# Editing a nanobody against a YhcG N-terminal domain-containing protein

The target is a YhcG N-terminal domain-containing protein from Variovorax sp. PBS-H4.

Target sequence: MATRKSPVSRKSQKPIGAQALVDDIRSLIADARLHVATTANATLTLLYWRVGQRIRTEVLGGDRAEYGEQIVVTLSRQLSAEHGSGFSDKNLRRMIQFAEVFPDEKIFAHRLCFSYEP

Starting nanobody, numbered sequentially along the chain: EVQLLESGGGLVQPGGSLRLSCAASGRTDDILITAWFRQAPGKERELVSEIAWFGATNYADSVKGRFTISRDNSKNTLYLQMNSLKPEDTAVYYCNAFVGSRRSYSDYWGQGTLVTVSS

The two are predicted to dock like this:
């Protein structure tokens, strides 16, 4: 939206008044908002990966497919009640699949890259 | 098991806008990430933007602030709103679905839709 304006390349009389200041401040606000959004994306990605990994290791510890289904249903009921539909049965299964595809958290940083450094 | 059909490409002048659509059908429940890639003549295919099932998005630096990826889950359709188009955006744009399975994944691709930005 607002673009950052350079100061006048040669110093002349008075600097551009309140409009130049407003434009500079707009740029600072936009940069900060982009940084926050990028950080939130990274945090959610790591959260969902770690949730998927933790469930995956629990399921691997049990040999039965029934155990894997039961634990997802149990977690969905408990976590959805506390944190909403983001932890539905369907979304938990997607988190598990996510961890299956990216078994090392450093690998997925390249794909959904945001500020996370390997 | 996932079919992707792009539409919305065409000829547009610099500074113009287009909206691309990608309708997904088949087994869409296992899609983890949907994305737009593009390939300009003589160049390698590159990621333009992607959106994960939980809503997180990513954009190539060259399109940030100009392009917006979105999804309509009721229609199983992925969109790319392209604003402030430049000649450098000329490419075939591909829809991609990244589908997870146990210890593996599959990429599904659409046929591509041509976007030409020219005077």
């Amino acid at each position: 939206m607002a673009t950052r304006k350079s100061p006048v390349s040669r110093k002349s009389q008075k600097p551009i008044g309140a409009q130049a200041l407003v434009d500079d401040i707009r740029s600072l606000i936009a940069d900060a908002r982009l940084h926050v959004a990028t950080t939130a994306n990274a945090t959610l990605t790591l959260l969902y990966w770690r949730v998927g990994q933790r469930i995956r290791t629990e399921v691997l510890g049990g040999d039965r497919a029934e155990y894997g289904e039961q634990i997802v249903v149990t977690l969905s009921r408990q976590l959805s009640a506390e944190h909403g539909s983001g932890f539905s049965d369907k979304n938990l299964r997607r988190m598990i699949q996510f961890a299956e595809v990216f078994p090392d958290e450093k690998i997925f940083a390249h794909r959904l890259c945001f500020s996370y450094e390997p | 098991e996932v079919q992707l059909l792009e539409s919305g490409g065409g000829l547009v002048q610099p500074g113009g806008s287009l909206r691309l659509s990608c309708a997904a059908s088949g087994r869409t429940d296992d899609i983890l990430i949907t994305a737009w890639f593009r390939q300009a003549p003589g160049k390698e295919r590159e990621l333009v933007s992607e959106i994960a099932w939980f809503g997180a998005t990513n954009y190539a630096d060259s399109v940030k602030g100009r392009f917006t990826i979105s999804r309509d889950n009721s229609k199983n359709t992925l969109y790319l709103q392209m604003n402030s188009l430049k000649p450098e955006d000329t490419a075939v744009y591909y829809c991609n679905a990244f589908v997870g399975s146990r210890r593996s994944y599959s990429d599904y691709w659409g046929q591509g839709t041509l976007v030409t930005v020219s005077s």

Every structure and binding outcome here comes from a prediction model, and none is a laboratory measurement.

## Variant 1

What happens when the binder takes Ile33 to Tyr in CDR1, plus Glu50 to Trp, Phe54 to Met and Asn58 to Asp in CDR2?

Result: Predicted affinity is lower. The model cannot place either design reliably on the target, so contacts offer no explanation. The starting design remains the current lead.

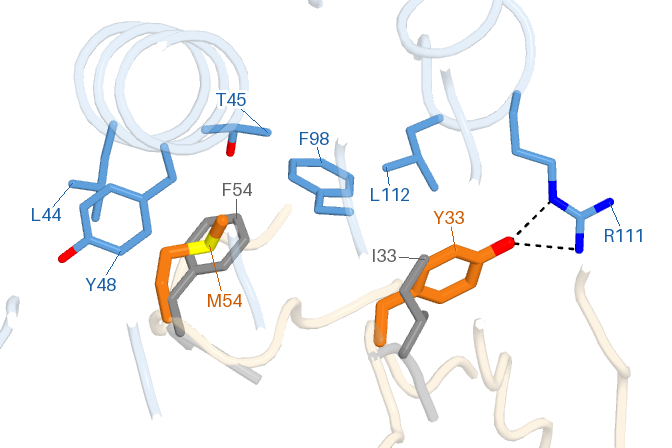
Phe54 to Met and Ile33 to Tyr near target Leu44, Tyr48 and Phe98, with old side chains gray, new ones orange and target residues blue. These views use one predicted model apiece and draw its polar contacts as dashes; the text goes by what most predictions agree on, which may be fewer bonds.

## Variant 2

How does the binder fare with Leu32 to Tyr in CDR1 and Phe98 to Leu in CDR3?

Result: The prediction is about level with the current lead. One aromatic ring is added and another removed, but the placement stays uncertain. Neither edit is kept.

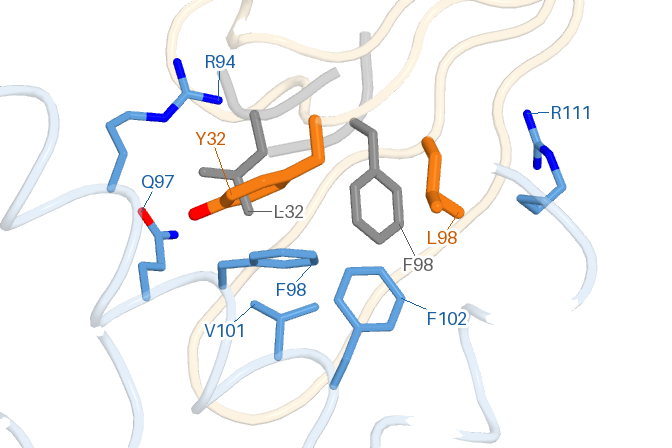
Leu32 to Tyr and Phe98 to Leu, with target Gln97, Phe98 and Phe102.

## Variant 3

What about Asp30 to Ala and Leu32 to Asp in CDR1, with Phe54 to Leu and Asn58 to Phe in CDR2?

Result: The modelled interaction gets weaker. Moving a negative charge and an aromatic ring within their loops yields no dependable pose, and the edits are dropped.

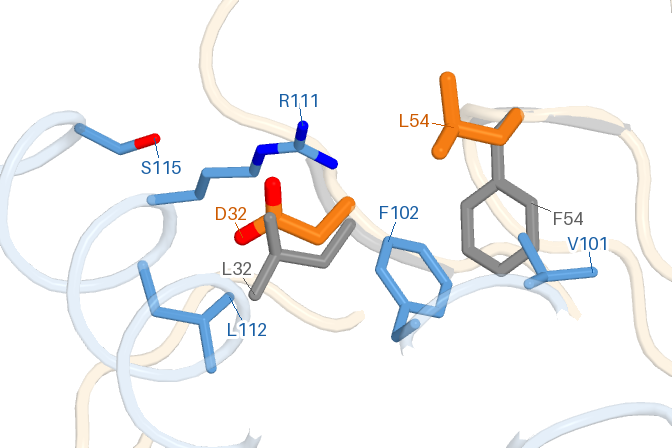
Phe54 to Leu and Leu32 to Asp near target Phe102, Arg111 and Leu112, with the old binder laid onto the new pose.

## Variant 4

What follows from Asp30 to His in CDR1 and Asp107 to Thr in CDR3?

Result: This variant comes out behind in the prediction and is set aside. It sheds two negative charges, but with no settled pose their role is unknown.

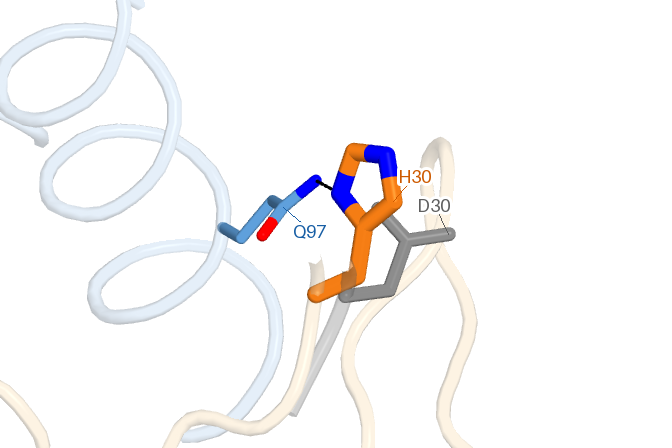
Asp30 to His, with target Gln97.

## Variant 5

How do Ile31 to Gln and Leu32 to Tyr in CDR1 combine with Glu50 to Phe and Trp53 to Tyr in CDR2?

Result: The binder is less likely to bind, by the model. Three new aromatic side chains produce no trustworthy interface, so the current lead stays.

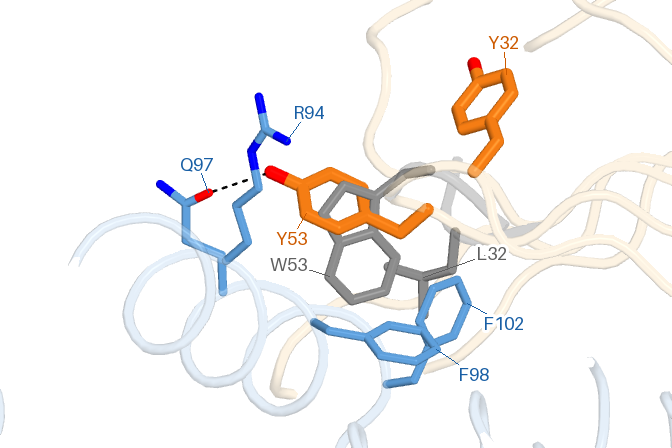
Trp53 to Tyr and Leu32 to Tyr near target Arg94, Gln97 and Phe98, with the old binder laid onto the new pose.

## Variant 6

What comes of Asp29 to Lys in CDR1 and Asn58 to Ile in CDR2?

Result: Predicted affinity is lower. The charge reversal and added hydrophobic side chain leave the pose unresolved, and both are discarded.

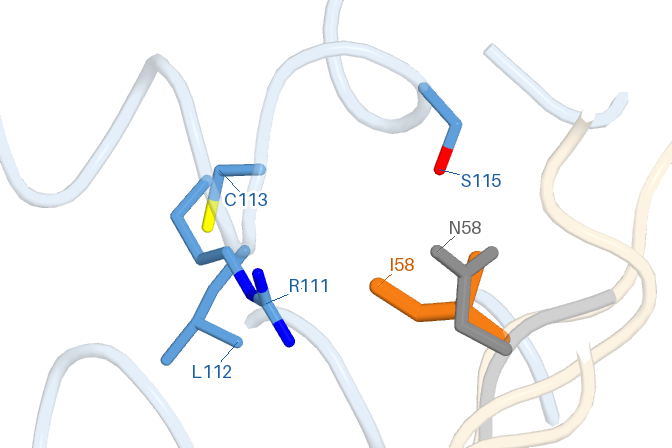
Asn58 to Ile, with target Arg111, Leu112 and Cys113.

## Variant 7

What if CDR3 takes Arg102 to Gly and Tyr105 to Lys?

Result: The modelled interaction gets stronger, and this variant becomes the current lead. A credible pose appears, in which the backbone of Gly102 hydrogen-bonds to target Gln97 and Lys105 rests against target Val101.

Glycine may let the loop approach more closely than arginine allows, while lysine's hydrocarbon stem suits a valine neighbor. Because the edits arrive together, neither can take the credit alone.

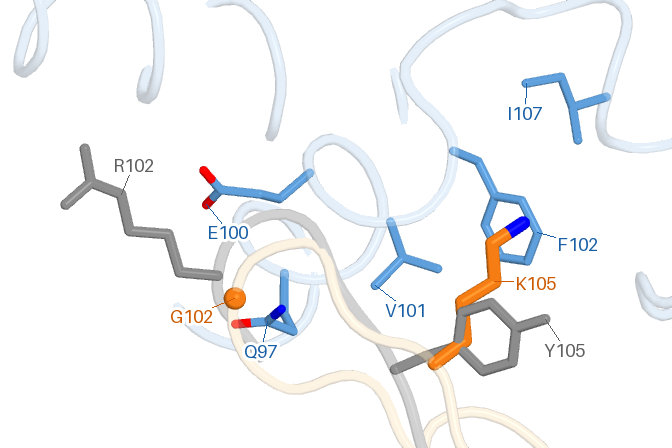
Arg102 to Gly and Tyr105 to Lys, with target Gln97, Glu100 and Val101.

## Variant 8

How does the model respond to Ile33 to Ser in CDR1, with Asn96 to Phe, Phe98 to Trp and Gly102 to Ser in CDR3?

Result: Predicted affinity is far lower, and the edits are rejected. All four positions touch the target in the current lead. Ile33 meets target Leu112, Asn96 hydrogen-bonds to target Arg111, binder Phe98 lies against target Phe102 and Arg111, and Gly102 bonds to target Gln97.

The variant has no reliable pose, plausibly because so many contacts are disturbed at once.

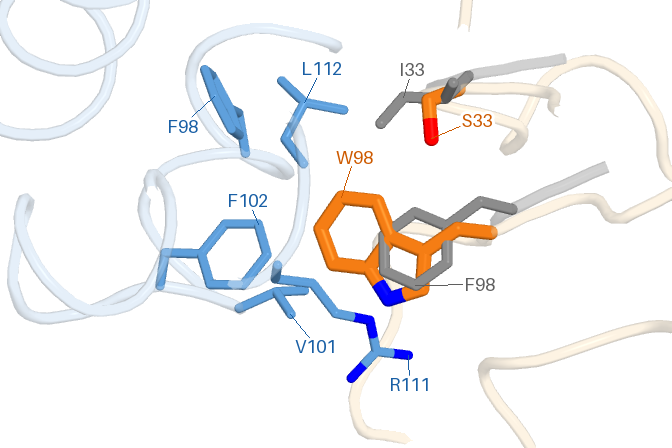
Phe98 to Trp and Ile33 to Ser, with target Phe102, Arg111 and Leu112.

## Variant 9

What is the effect of Ala56 to Met in CDR2 and Asn96 to Trp in CDR3?

Result: The variant falls behind in the prediction and is not kept. Ala56 sits against target Asn41 in the current lead, and Asn96 bonds to target Arg111. Both replacements are bulkier, so crowding or the loss of that bond may explain why the pose becomes uncertain.

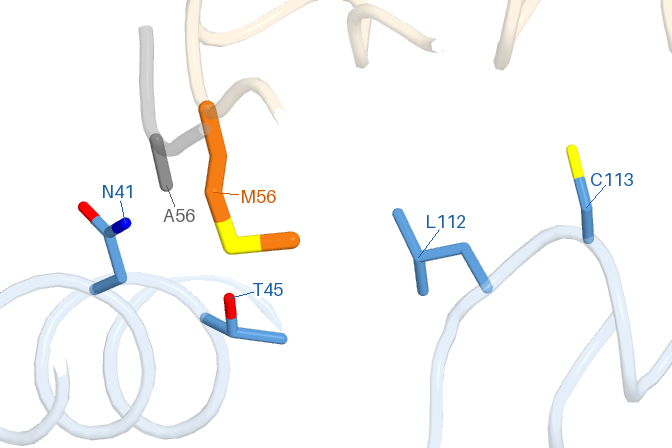
Ala56 to Met, with target Asn41 and Thr45.

## Variant 10

Where do Asn96 to Ser and Gly100 to Gln, both in CDR3, leave the binder?

Result: It is much less likely to bind, by the model, and the current lead stands. Gly100 only grazes target Gln97 and Val101, and with the edits no clear pose remains.

Serine is small, so bulk at position 96 cannot explain all three variants that replace Asn96. Losing its hydrogen bond could, although each variant also carries other edits.

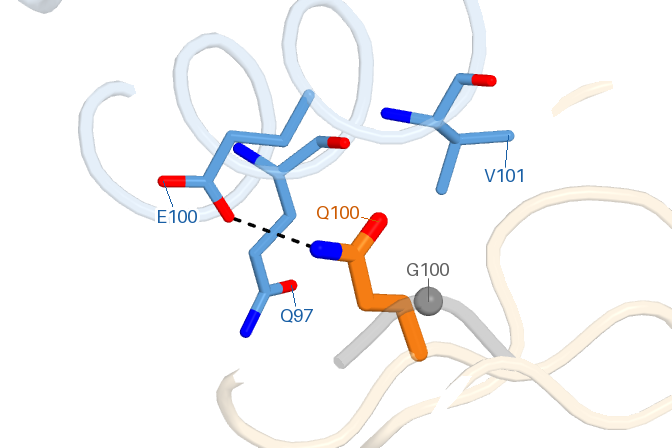
Gly100 to Gln, with target Gln97, Glu100 and Val101.

## Variant 11

What happens with Thr34 to Met in CDR1, Ala52 to Phe in CDR2, and Phe98 to Leu and Gly100 to Pro in CDR3?

Result: Predicted affinity is higher, making this the current lead. Ala52 has no lasting target contact, whereas Phe52 reaches target Thr45 and Phe98, a helical surface suited to a large nonpolar ring. Pro100 settles against target Gln97 and may stiffen its loop. Leu98 still meets target Phe102 but no longer Arg111. Position 34 makes no consistent contact either way.

The pose also shifts. Binder Trp53 and Thr57 gain hydrogen bonds to target Asn91 and Asn41, respectively, and Ile33 moves from target Leu112 to Phe102. Asp29 loses its salt bridge and packing with target Lys90. The gain belongs to the four edits as a group.

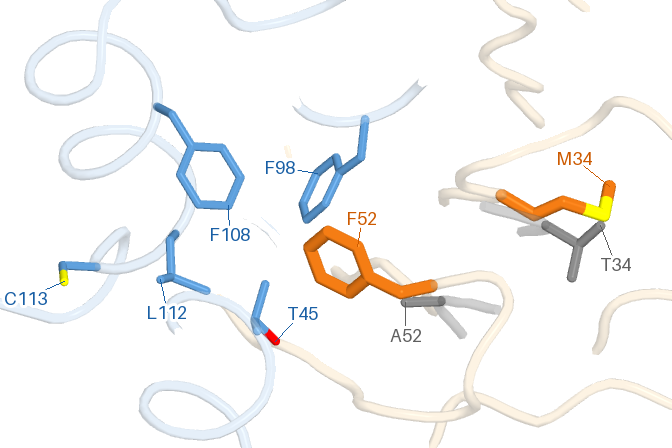
Ala52 to Phe and Thr34 to Met, with target Thr45, Phe98 and Leu112.

## Variant 12

How about Ile33 to Leu in CDR1, Thr57 to Ile in CDR2, and Pro100 to Ile and Ser104 to Ala in CDR3?

Result: The modelled interaction gets much weaker, and none of the edits is retained. In the current lead, Thr57 bonds to target Asn41 through both backbone and side chain. Ile33 contacts target Phe102, Pro100 contacts target Gln97, and Ser104 brushes target Val101.

The variant cannot be placed with confidence. Isoleucine lacks threonine's hydroxyl and proline's constraining ring, and either loss could matter.

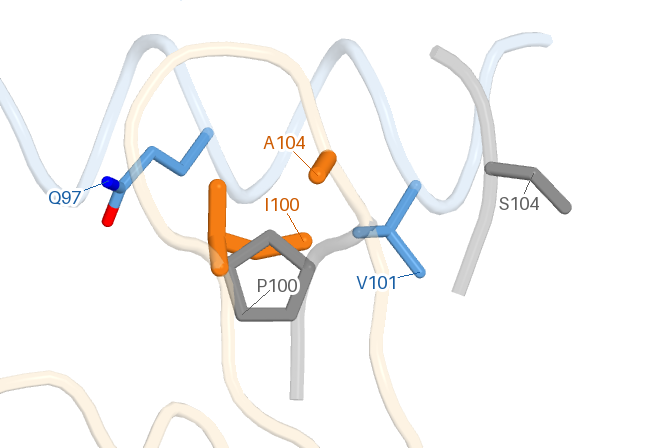
Pro100 to Ile and Ser104 to Ala, with target Gln97 and Val101.

## Variant 13

What do Leu32 to Met in CDR1 and Glu50 to Asp in CDR2 do?

Result: Predicted affinity is essentially unchanged, so the current lead stays. Met32 keeps leucine's contact with target Gln97 and adds target Phe98, while the backbone of Ile31 gains a hydrogen bond to target Arg94. The shorter Asp50 gives up glutamate's salt bridge to target Arg111 and touches target Phe114 instead. These gains and losses may cancel.

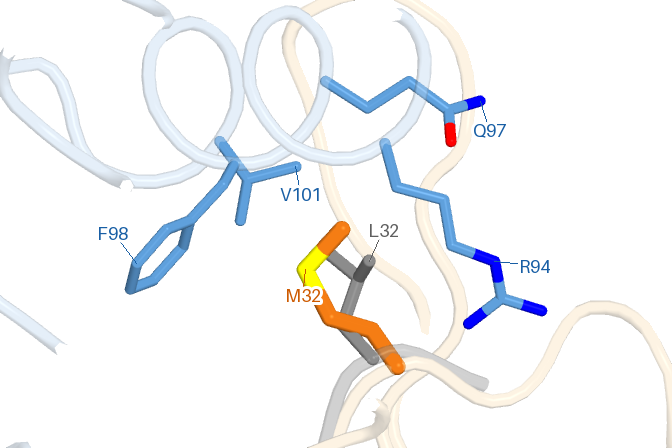
Leu32 to Met, with target Arg94, Gln97 and Phe98.

## Variant 14

What results from Asp30 to Gly and Ala35 to Gln, both in CDR1?

Result: The variant comes out ahead in the prediction and becomes the current lead. Position 30 skims target Arg94 before and after. Gln35 just reaches target Arg111, where alanine has no regular contact. Such light contacts do not explain the gain, though glycine may ease the loop's shape.

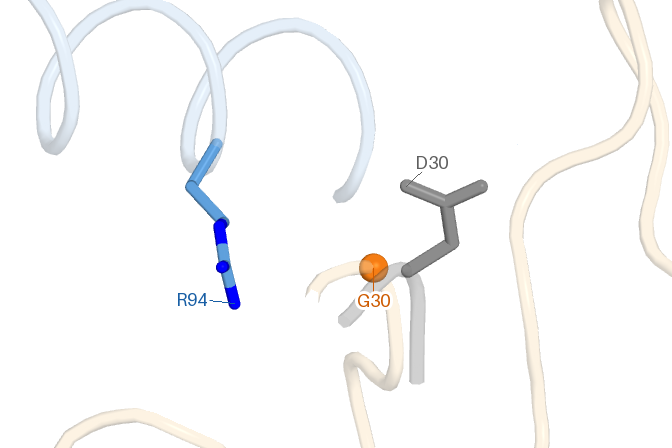
Asp30 to Gly, with target Arg94.

## Variant 15

What if Gly30 to Asp in CDR1 and Lys105 to Tyr in CDR3 restore two starting residues?

Result: Predicted affinity is lower, and the edits are not carried forward. Asp30 forms a salt bridge with target Arg94, which glycine hardly touches, and Tyr105 contacts target Val101 just as lysine does. Thr57 gains a backbone hydrogen bond to target Asn41, while framework Lys64 loses contact with target Leu34.

The new bonds evidently do not guarantee a better prediction, and the contacts do not show which edit costs more.

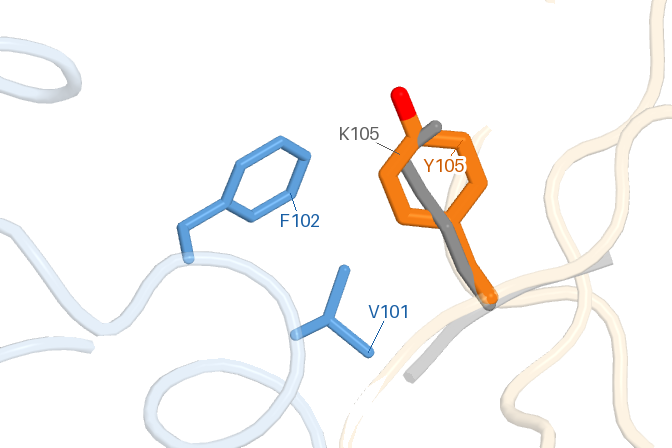
Lys105 to Tyr, with target Val101 and Phe102.

## Variant 16

How does the binder do with Tyr59 to Glu in CDR2, plus Pro100 to Arg, Arg103 to Asn and Lys105 to Arg in CDR3?

Result: It comes out far behind in the prediction, and the current lead holds. Arg100 keeps proline's contact with target Gln97, adds Val101 and forms a salt bridge with target Glu100. Asn103 removes a positive charge near target Arg56 but makes no stable contact. Arg105 still meets target Val101, and Thr57 gains a backbone bond to target Asn41. Glu59 loses tyrosine's faint contact with target Phe114.

These mostly attractive changes do not account for the drop. Losing proline's rigidity is one possibility.

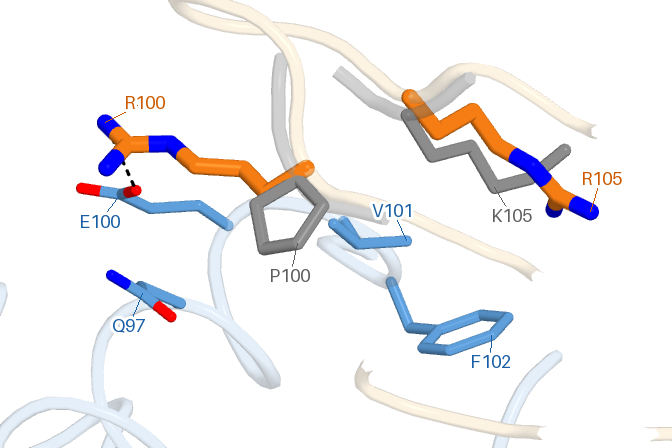
Pro100 to Arg and Lys105 to Arg, with target Gln97, Glu100 and Val101.

## What the predictions favor

The best design overall is variant 14, which also carries the edits of variants 7 and 11. Its predicted binding is far stronger than the starting design's, with moderate confidence in the interface.

Final sequence: EVQLLESGGGLVQPGGSLRLSCAASGRTDGILIMQWFRQAPGKERELVSEIFWFGATNYADSVKGRFTISRDNSKNTLYLQMNSLKPEDTAVYYCNALVPSGRSKSDYWGQGTLVTVSS

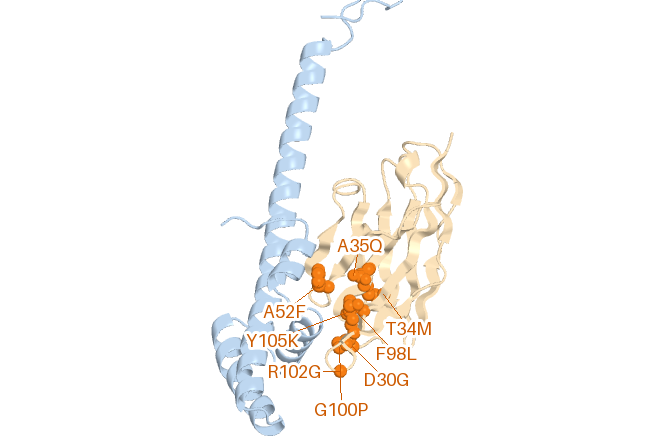
The whole final complex, with the target pale blue, the binder pale orange and side chains that differ from the start as orange spheres.

The predictions favor an aromatic CDR2 against the target's helices. Binder Phe52, Trp53 and Phe54 together cover target Leu44, Thr45, Tyr48, Arg94, Met95 and Phe98, and Trp53 also hydrogen-bonds to target Asn91. Beside them, a small Ala56 and a hydroxyl-bearing Thr57 suit target Asn41.

Around this core, the backbones of binder Asp29 and Ile31 bond to target Arg94, and acidic Glu50 pairs with target Arg111. Nonpolar contacts join binder Ile33 to target Phe102, Pro100 to target Gln97, Lys105 to target Val101 and Lys64 to target Leu34. Binder Arg103 remains close to target Arg56, a possible repulsion.

The model prefers designs with glycine at binder positions 30 and 102 and proline at 100, although no edit is tested alone. It cautions against replacing Asn96, Thr57 or Pro100, and against assuming that an extra salt bridge raises predicted affinity.